The surface this nanobody covers is mostly helical, an aromatic and hydrophobic patch bordered by charged side chains. It belongs to a homeobox domain-containing protein from Rotaria magnacalcarata.

The target sequence: MDYYYTSCEFFTQCATVTLRVYLEITNVEKKLTDEQVQYLHEYYTMNQIPEPIEIDAIAKHWNIDDFDLSNWFFSRYMIDRAVEQRRFEAKRIAA

The starting nanobody: QVQLQESGGGLVQAGGSLRLSCAASGSTSGIDAMGWYRQAPGKLRELVAAITSNGLTLYADSVKGRFTISRDNAKNTVYLQMNSLKAEDTAVYYCNALAKEGGRYYMYWGQGTQVTVSS

In silico complex, binder last:
């Protein structure tokens, strides 16, 4: 038997998971320079969702753990989904 | 609705390997991400690994370098290859899926599969 939360948003009702993605961003950024952090945010804004091979190339260039970089992009992607859902709920309540 | 079916759990010696599978069925077009969580007795369920429909991955620090998540989009199936298993990996492993339906994201869970790592 499958179950689900019909009124539960992934990031709202699963607070542990939501906190996990914000903590992951912070944890990865602690390992980077301010310039590298700025580059990641600009890269994400312009390119949105990099292919895995592009993530590997950046990690190799910076000589950093590609798992950390992939975790950063995954978490950044999930934050955008949380923002999208909050905008949807705000419009539904206002209507 | 999305239904999730896990398989591949069992008993394995420390240092060994195991591969978990999770097949999604039902209304799968909205699936945005799939992943694996695990729960040991008396502990909170924790994220192990996840993958988005476009291939972005996340791994818990405790498993990176040992576990690999992958996805077969044609089959709506995700896999967790678990290598160099340790006693602390003993848990019930749950597949989950994040799906967008009618403008909202919902989380679906499988029934779970037991992984037991013996010394």
């Amino acid at each position: 038997m499958d179950y689900y939360y019909t009124s539960c948003e992934f990031f709202t009702q699963c607070a542990t998971v939501t906190l996990r993605v914000y903590l992951e961003i912070t944890n990865v950024e602690k390992k980077l320079t301010d310039e590298q952090v700025q580059y990641l945010h600009e890269y994400y804004t312009m390119n949105q969702i990099p292919e895995p091979i592009e993530i590997d190339a950046i990690a190799k260039h910076w000589n950093i753990d590609d798992f950390d970089l992939s975790n950063w992009f995954f978490s950044r992607y999930m934050i955008d989904r949380a923002v999208e859902q909050r905008r949807f709920e705000a419009k539904r309540i206002a209507a | 609705q999305v239904q999730l079916q896990e398989s591949g759990g069992g008993l394995v010696q420390a240092g060994g390997s195991l591969r978990l599978s999770c097949a999604a069925s039902g209304s799968t077009s909205g699936i945005d991400a799939m992943g694996w969580y695990r729960q040991a007795p008396g502990k909170l369920r924790e994220l192990v690994a996840a993958i988005t429909s476009n291939g972005l991955t996340l791994y818990a620090d405790s498993v990176k370098g040992r576990f690999t998540i992958s996805r077969d989009n044609a089959k709506n199936t995700v896999y967790l290859q678990m290598n160099s298993l340790k006693a602390e990996d003993t848990a019930v492993y749950y597949c989950n899926a994040l799906a967008k339906e009618g403008g909202r994201y919902y989380m679906y869970w499988g029934q779970g599969t037991q992984v037991t790592v013996s010394s």

All structures and binding changes here were computed, and none was checked by measurement. Numbering runs sequentially along each chain, not by an antibody scheme. Every edit was to the nanobody, and each variant was built on the best design so far, the reference, replacing it only by doing better.

The thing to know about T57K in CDR2 with Y105N in CDR3 is that the pair was predicted to weaken binding. Thr57 had hydrogen bonded to the target's Ser70, while Tyr105 lay against its Arg81 and Gln85. The variant had no reliable pose, perhaps because both anchors changed at once.

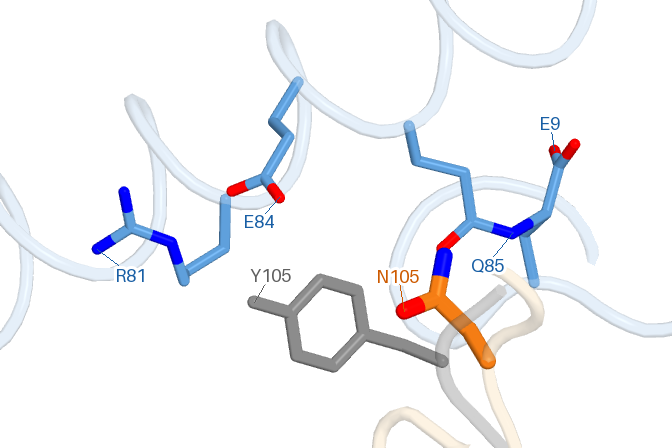
Y105N laid onto the earlier pose near Arg81 and Gln85, with the old side chain gray, the new one orange and target residues blue. These views use one predicted model apiece and draw its polar contacts as dashes; the description keeps to bonds found in a majority of the models.

With L56W, G102K and G103I, predicted affinity fell sharply. Leu56 had nestled among the target's Ile49, Phe73, Phe74 and Tyr77, and the CDR3 glycines grazed its Phe88. No convincing pose emerged; tryptophan may have been too bulky, or the loop may have needed its flexibility.

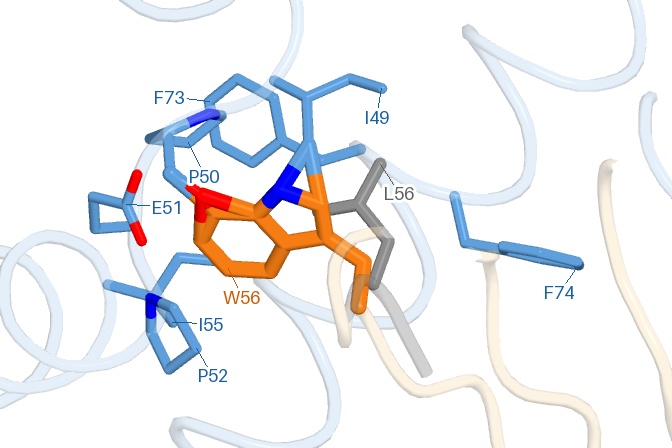
L56W beside the target's Ile49, Phe73 and Phe74.

A33V with L58G appeared to boost modelled binding and became the reference. In CDR1, Ala33 had only brushed the target's Met78, whereas valine reached Phe74, Tyr77 and Met78. Gly58 gave up most of leucine's contact with the target's Asn71 and Phe74, and the pose shifted. The added hydrophobic packing may have outweighed that loss.

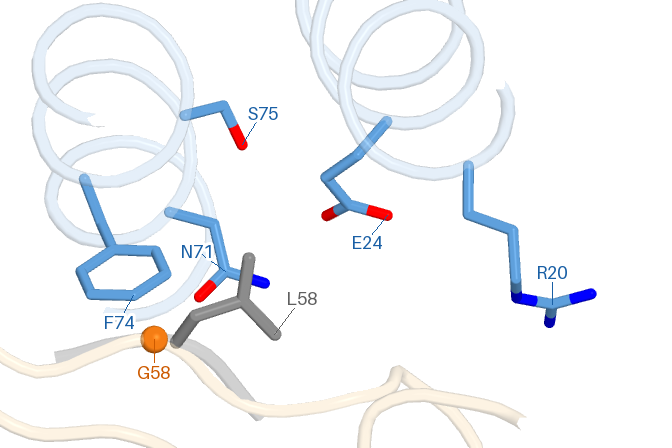
L58G near the target's Asn71 and Phe74.

Y59L with R104F left the predicted interaction about the same. Leu59 kept tyrosine's contact with the target's Phe67 and its backbone hydrogen bond to Asn71. Phe104 traded a salt bridge to the target's Glu89 for broader packing and removed a positive charge near Arg92, possibly an even exchange.

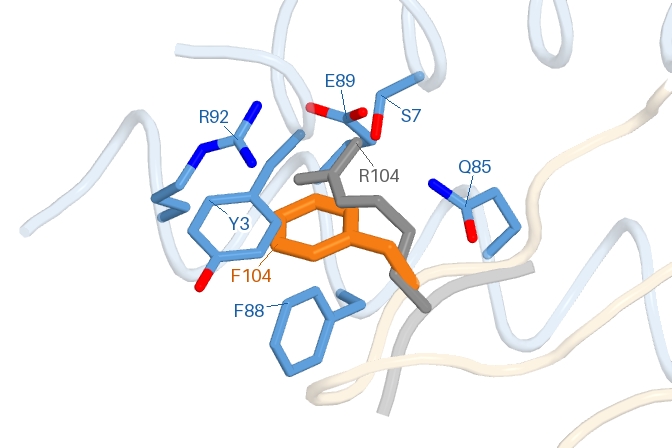
R104F near the target's Phe88, Glu89 and Arg92.

The computed affinity of the T52W, G58L and Y106D variant dropped steeply. Trp52 touched the target's Ile49 instead of Tyr77, Leu58 regained its packing, and Asp106, like the tyrosine before it, made little contact. The pose moved and Val33 lost the target's Phe74 and Met78, suggesting that added bulk had displaced CDR1.

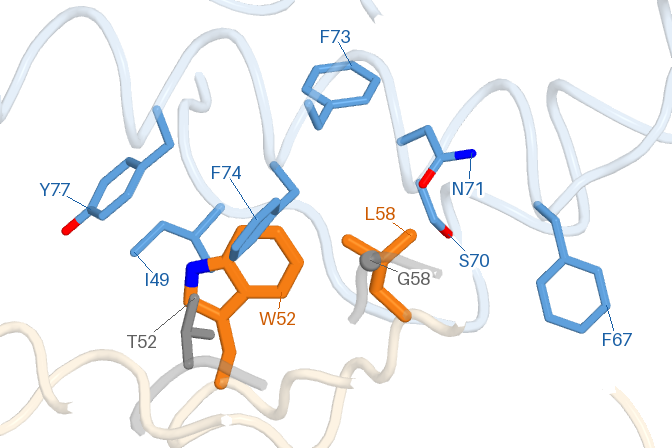
T52W and G58L around the target's Ile49, Asn71 and Phe74.

D32I, R104Y and Y105L together looked roughly neutral in the prediction. Ile32 lost the hydrogen bond to the target's Tyr77, Tyr104 lost the Glu89 salt bridge, and Leu105 lost a hydrogen bond to Glu84. Leucine still lay against the target's Arg81 and bonded to Gln85 through its backbone, which may have mattered more.

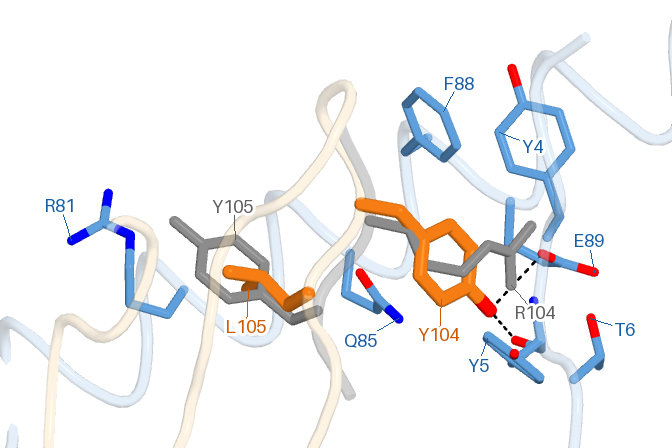
R104Y and Y105L near the target's Arg81, Gln85 and Phe88.

N54T with L56K was predicted to weaken the interaction greatly, leaving no dependable pose. Asn54 had been marginal, but Leu56 sat against the target's Ile49, Phe73 and Phe74. Burying a lysine's charge there was probably costly.

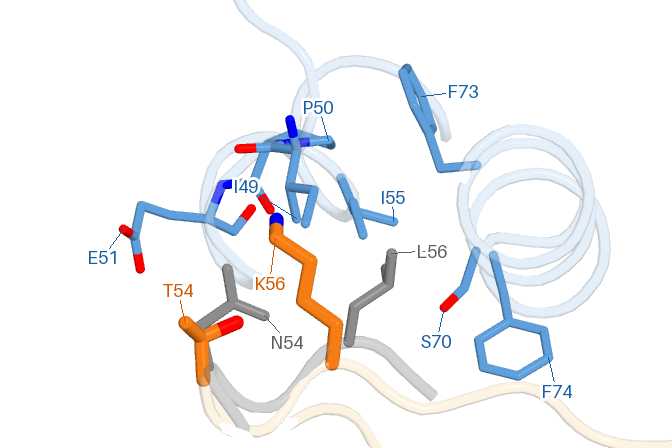
L56K and N54T laid onto the earlier pose, near the target's Ile49, Phe73 and Phe74.

For I51Y with L56V, expected affinity decreased heavily, again without a settled pose. Ile51 had hardly met the target, so tyrosine may have disturbed the nanobody itself, while the shorter valine may have filled leucine's niche poorly.

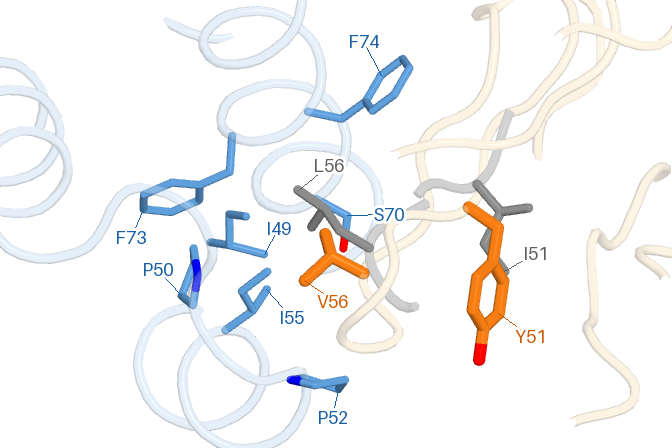
L56V and I51Y near the target's Ile49, Phe73 and Phe74.

G58F with M107H appeared to boost predicted binding greatly, making a new reference. Where glycine had barely made contact, Phe58 spanned the target's Arg20, Glu24, Asn71 and Phe74. His107 lost methionine's hold on the target's Phe10 and Val17 and found no steady partner, so the aromatic ring at 58 was the likelier contributor.

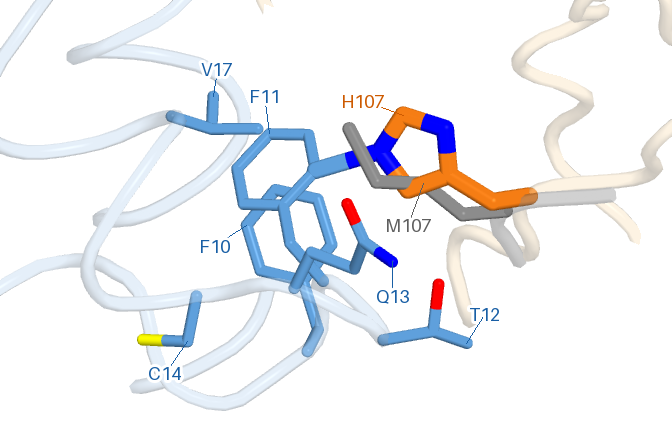
M107H near the target's Phe10 and Val17.

Combining L56V, F58L and Y105T weakened the modelled interaction severely. Val56 lost the target's Phe73 and Phe74, Leu58 no longer reached Arg20 or Glu24, and Thr105 only skimmed Gln85, losing tyrosine's hydrogen bonds. Three smaller side chains apparently left too much surface uncovered.

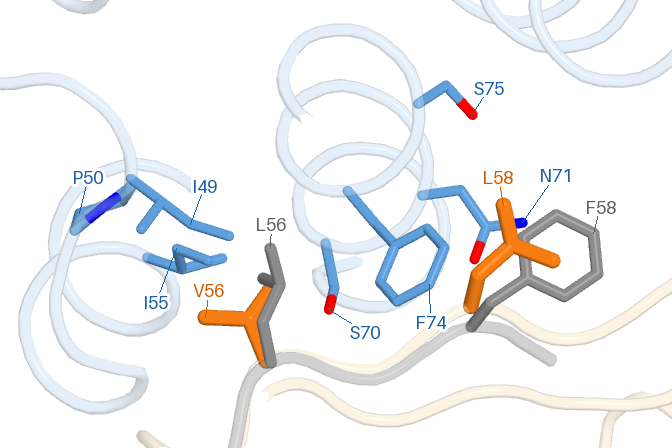
L56V and F58L near the target's Ile49, Asn71 and Phe74.

The F58S and L98F variant's predicted affinity also fell far. Ser58 hydrogen bonded to the target's Asn71 but lost Arg20 and Glu24, and Thr57 lost a bond to Ser70. In CDR3, Phe98 added the target's Arg81 to leucine's Met78 contact, seemingly too little to compensate.

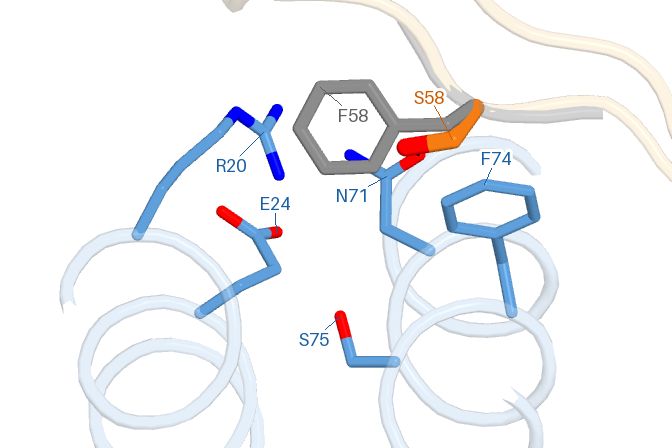
F58S near the target's Arg20, Glu24, Asn71 and Phe74.

F58D with Y59M appeared to compromise computed binding badly, and no trustworthy pose was found. Aspartate removed the ring and would have put a negative charge near the target's Glu24, while methionine replaced the tyrosine that had rested on Phe67.

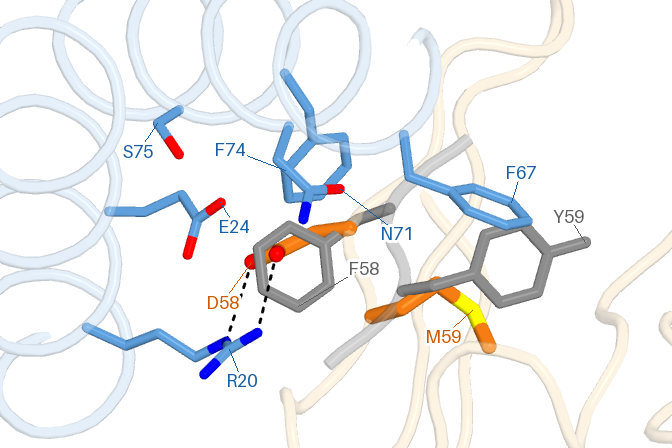
F58D and Y59M near the target's Glu24, Phe67 and Phe74.

L56H with R104N was expected to weaken the interaction considerably. Yet His56 kept leucine's partners and added hydrogen bonds to the target's backbone at Ser70 and Phe74, while Asn104 exchanged the Glu89 salt bridge for a bond to Gln85. The contacts did not explain the drop, though burying polar histidine may have carried a cost.

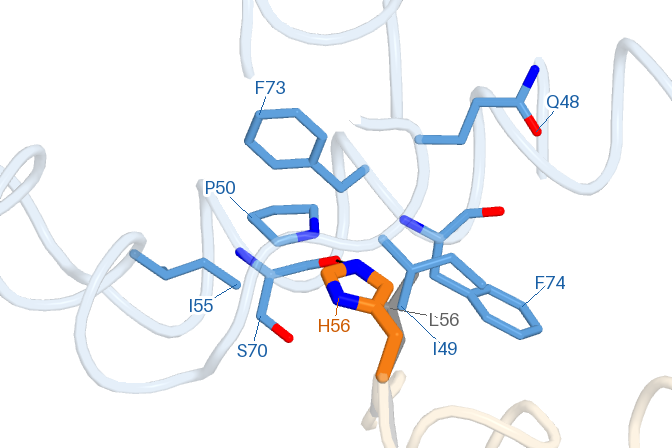
L56H among the target's Ile49, Ser70, Phe73 and Phe74.

With L56P, L98F and R104G, predicted affinity increased, and this variant became the reference. Pro56 kept leucine's partners and added the target's Pro50 and Ile55. Phe98 again reached the target's Arg81, while Gly104 gave up the salt bridge. A compact, rigid ring may suit the niche at 56, though no edit was tested alone.

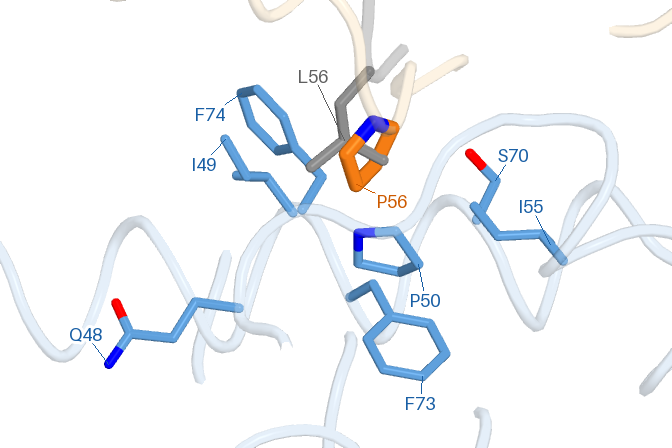
L56P among the target's Ile49, Pro50, Ile55, Phe73 and Phe74.

Reverting two positions with F98L and H107M appeared about neutral for modelled binding. Leu98 touched the target's Met78 and Arg81 as phenylalanine had, and Met107 picked up Cys14 and Val17. This suggested that the earlier gains owed more to the accompanying edits at 58, and at 56 or 104.

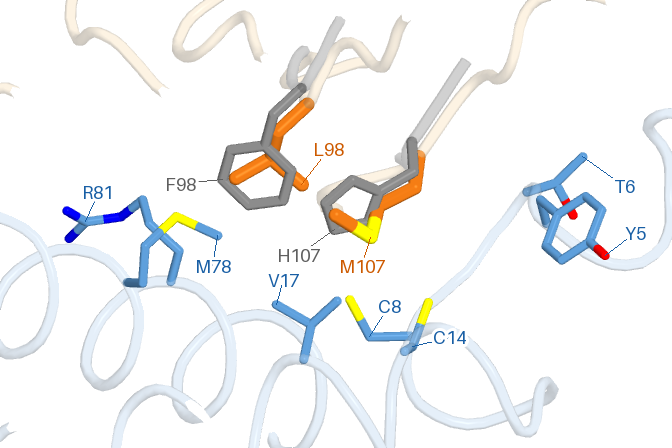
H107M and F98L near the target's Cys14, Val17, Met78 and Arg81.

Y59L with Y106F was predicted to weaken the interaction substantially. Leu59 preserved the contacts with the target's Phe67 and Asn71, and position 106 stayed peripheral, so the contacts offered little explanation. Y59L had been tolerated in an earlier combination, which cast suspicion on Y106F or the changed background.

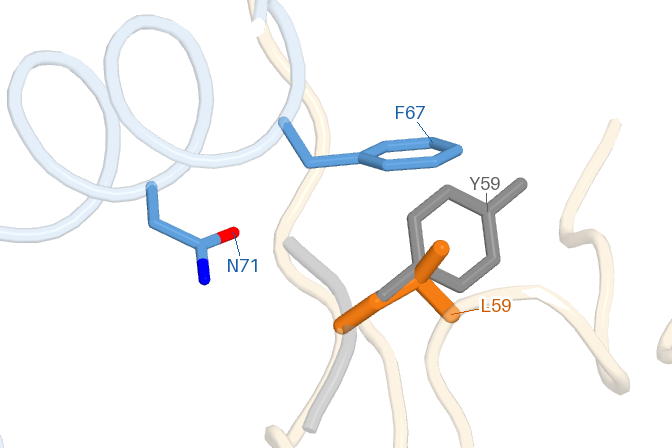
Y59L beside the target's Phe67 and Asn71.

The Y59D and G103V variant's computed affinity decreased sharply, with no credible pose. Aspartate would be a poor partner for the target's Phe67, and valine may have strained the loop where glycine had grazed Phe88.

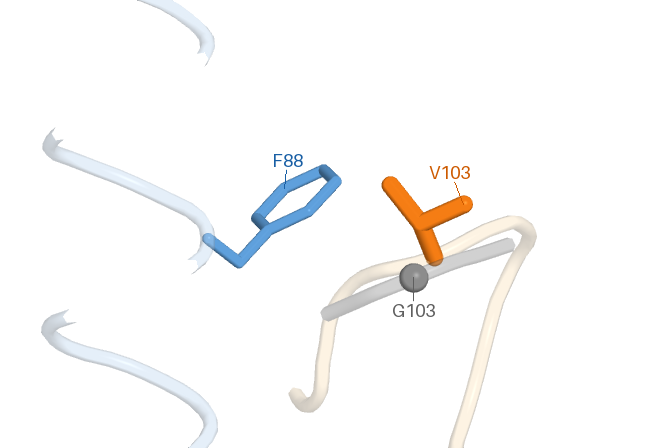
G103V laid onto the earlier pose, near the target's Phe88.

N54H with Y59T appeared to compromise predicted binding. His54, like asparagine, only brushed the target around Glu51 and Pro52, and Thr59 retained the contacts with Phe67 and Asn71. The cause was unclear, though threonine offers less hydrophobic surface than tyrosine.

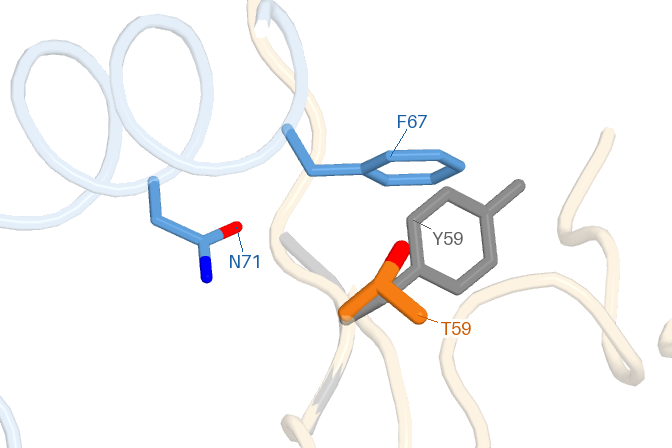
Y59T beside the target's Phe67 and Asn71.

The best design overall was the L56P, L98F and R104G variant, which also carried A33V, L58F and M107H relative to the start. It was predicted to bind far better than the starting nanobody, with a confidently modelled interface.

Its sequence: QVQLQESGGGLVQAGGSLRLSCAASGSTSGIDVMGWYRQAPGKLRELVAAITSNGPTFYADSVKGRFTISRDNAKNTVYLQMNSLKAEDTAVYYCNAFAKEGGGYYHYWGQGTQVTVSS

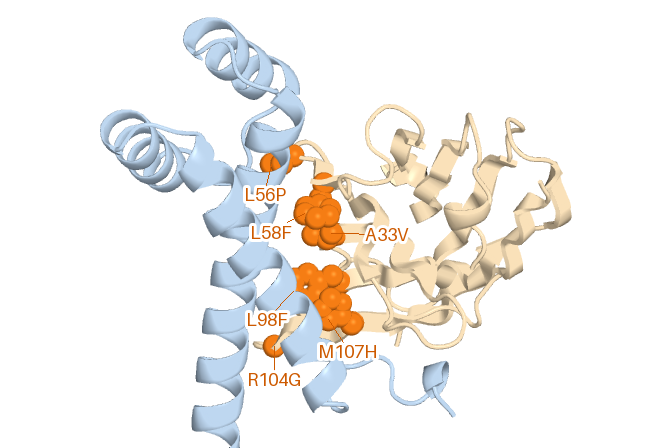
The final complex, with the target pale blue, the nanobody pale orange and the changed side chains as orange spheres.

The predictions favor a binder that surrounds the target's Phe74, here with Val33, Ala50, Thr52, Pro56 and Phe58. Position 58 did best as an aromatic ring reaching the target's Arg20 and Glu24. Position 56 suited proline or leucine, while every variant with tryptophan, lysine, histidine or valine there fared far worse. Thr57 supplied hydrogen bonds to the target's Ser70, and Tyr59 covered Phe67 and bonded to Asn71 through its backbone.

In CDR3, the predictions favor leucine or phenylalanine at 98 against the target's Met78, and a sizeable side chain such as tyrosine at 105 along Arg81. The salt bridge from 104 and the packing from 107 looked dispensable. Because edits came in groups, the cautions are inferences: avoid charges at 56 to 59, bulk at 51 and 52, small polar residues at 105, and changes to Tyr106 or the glycines at 102 and 103.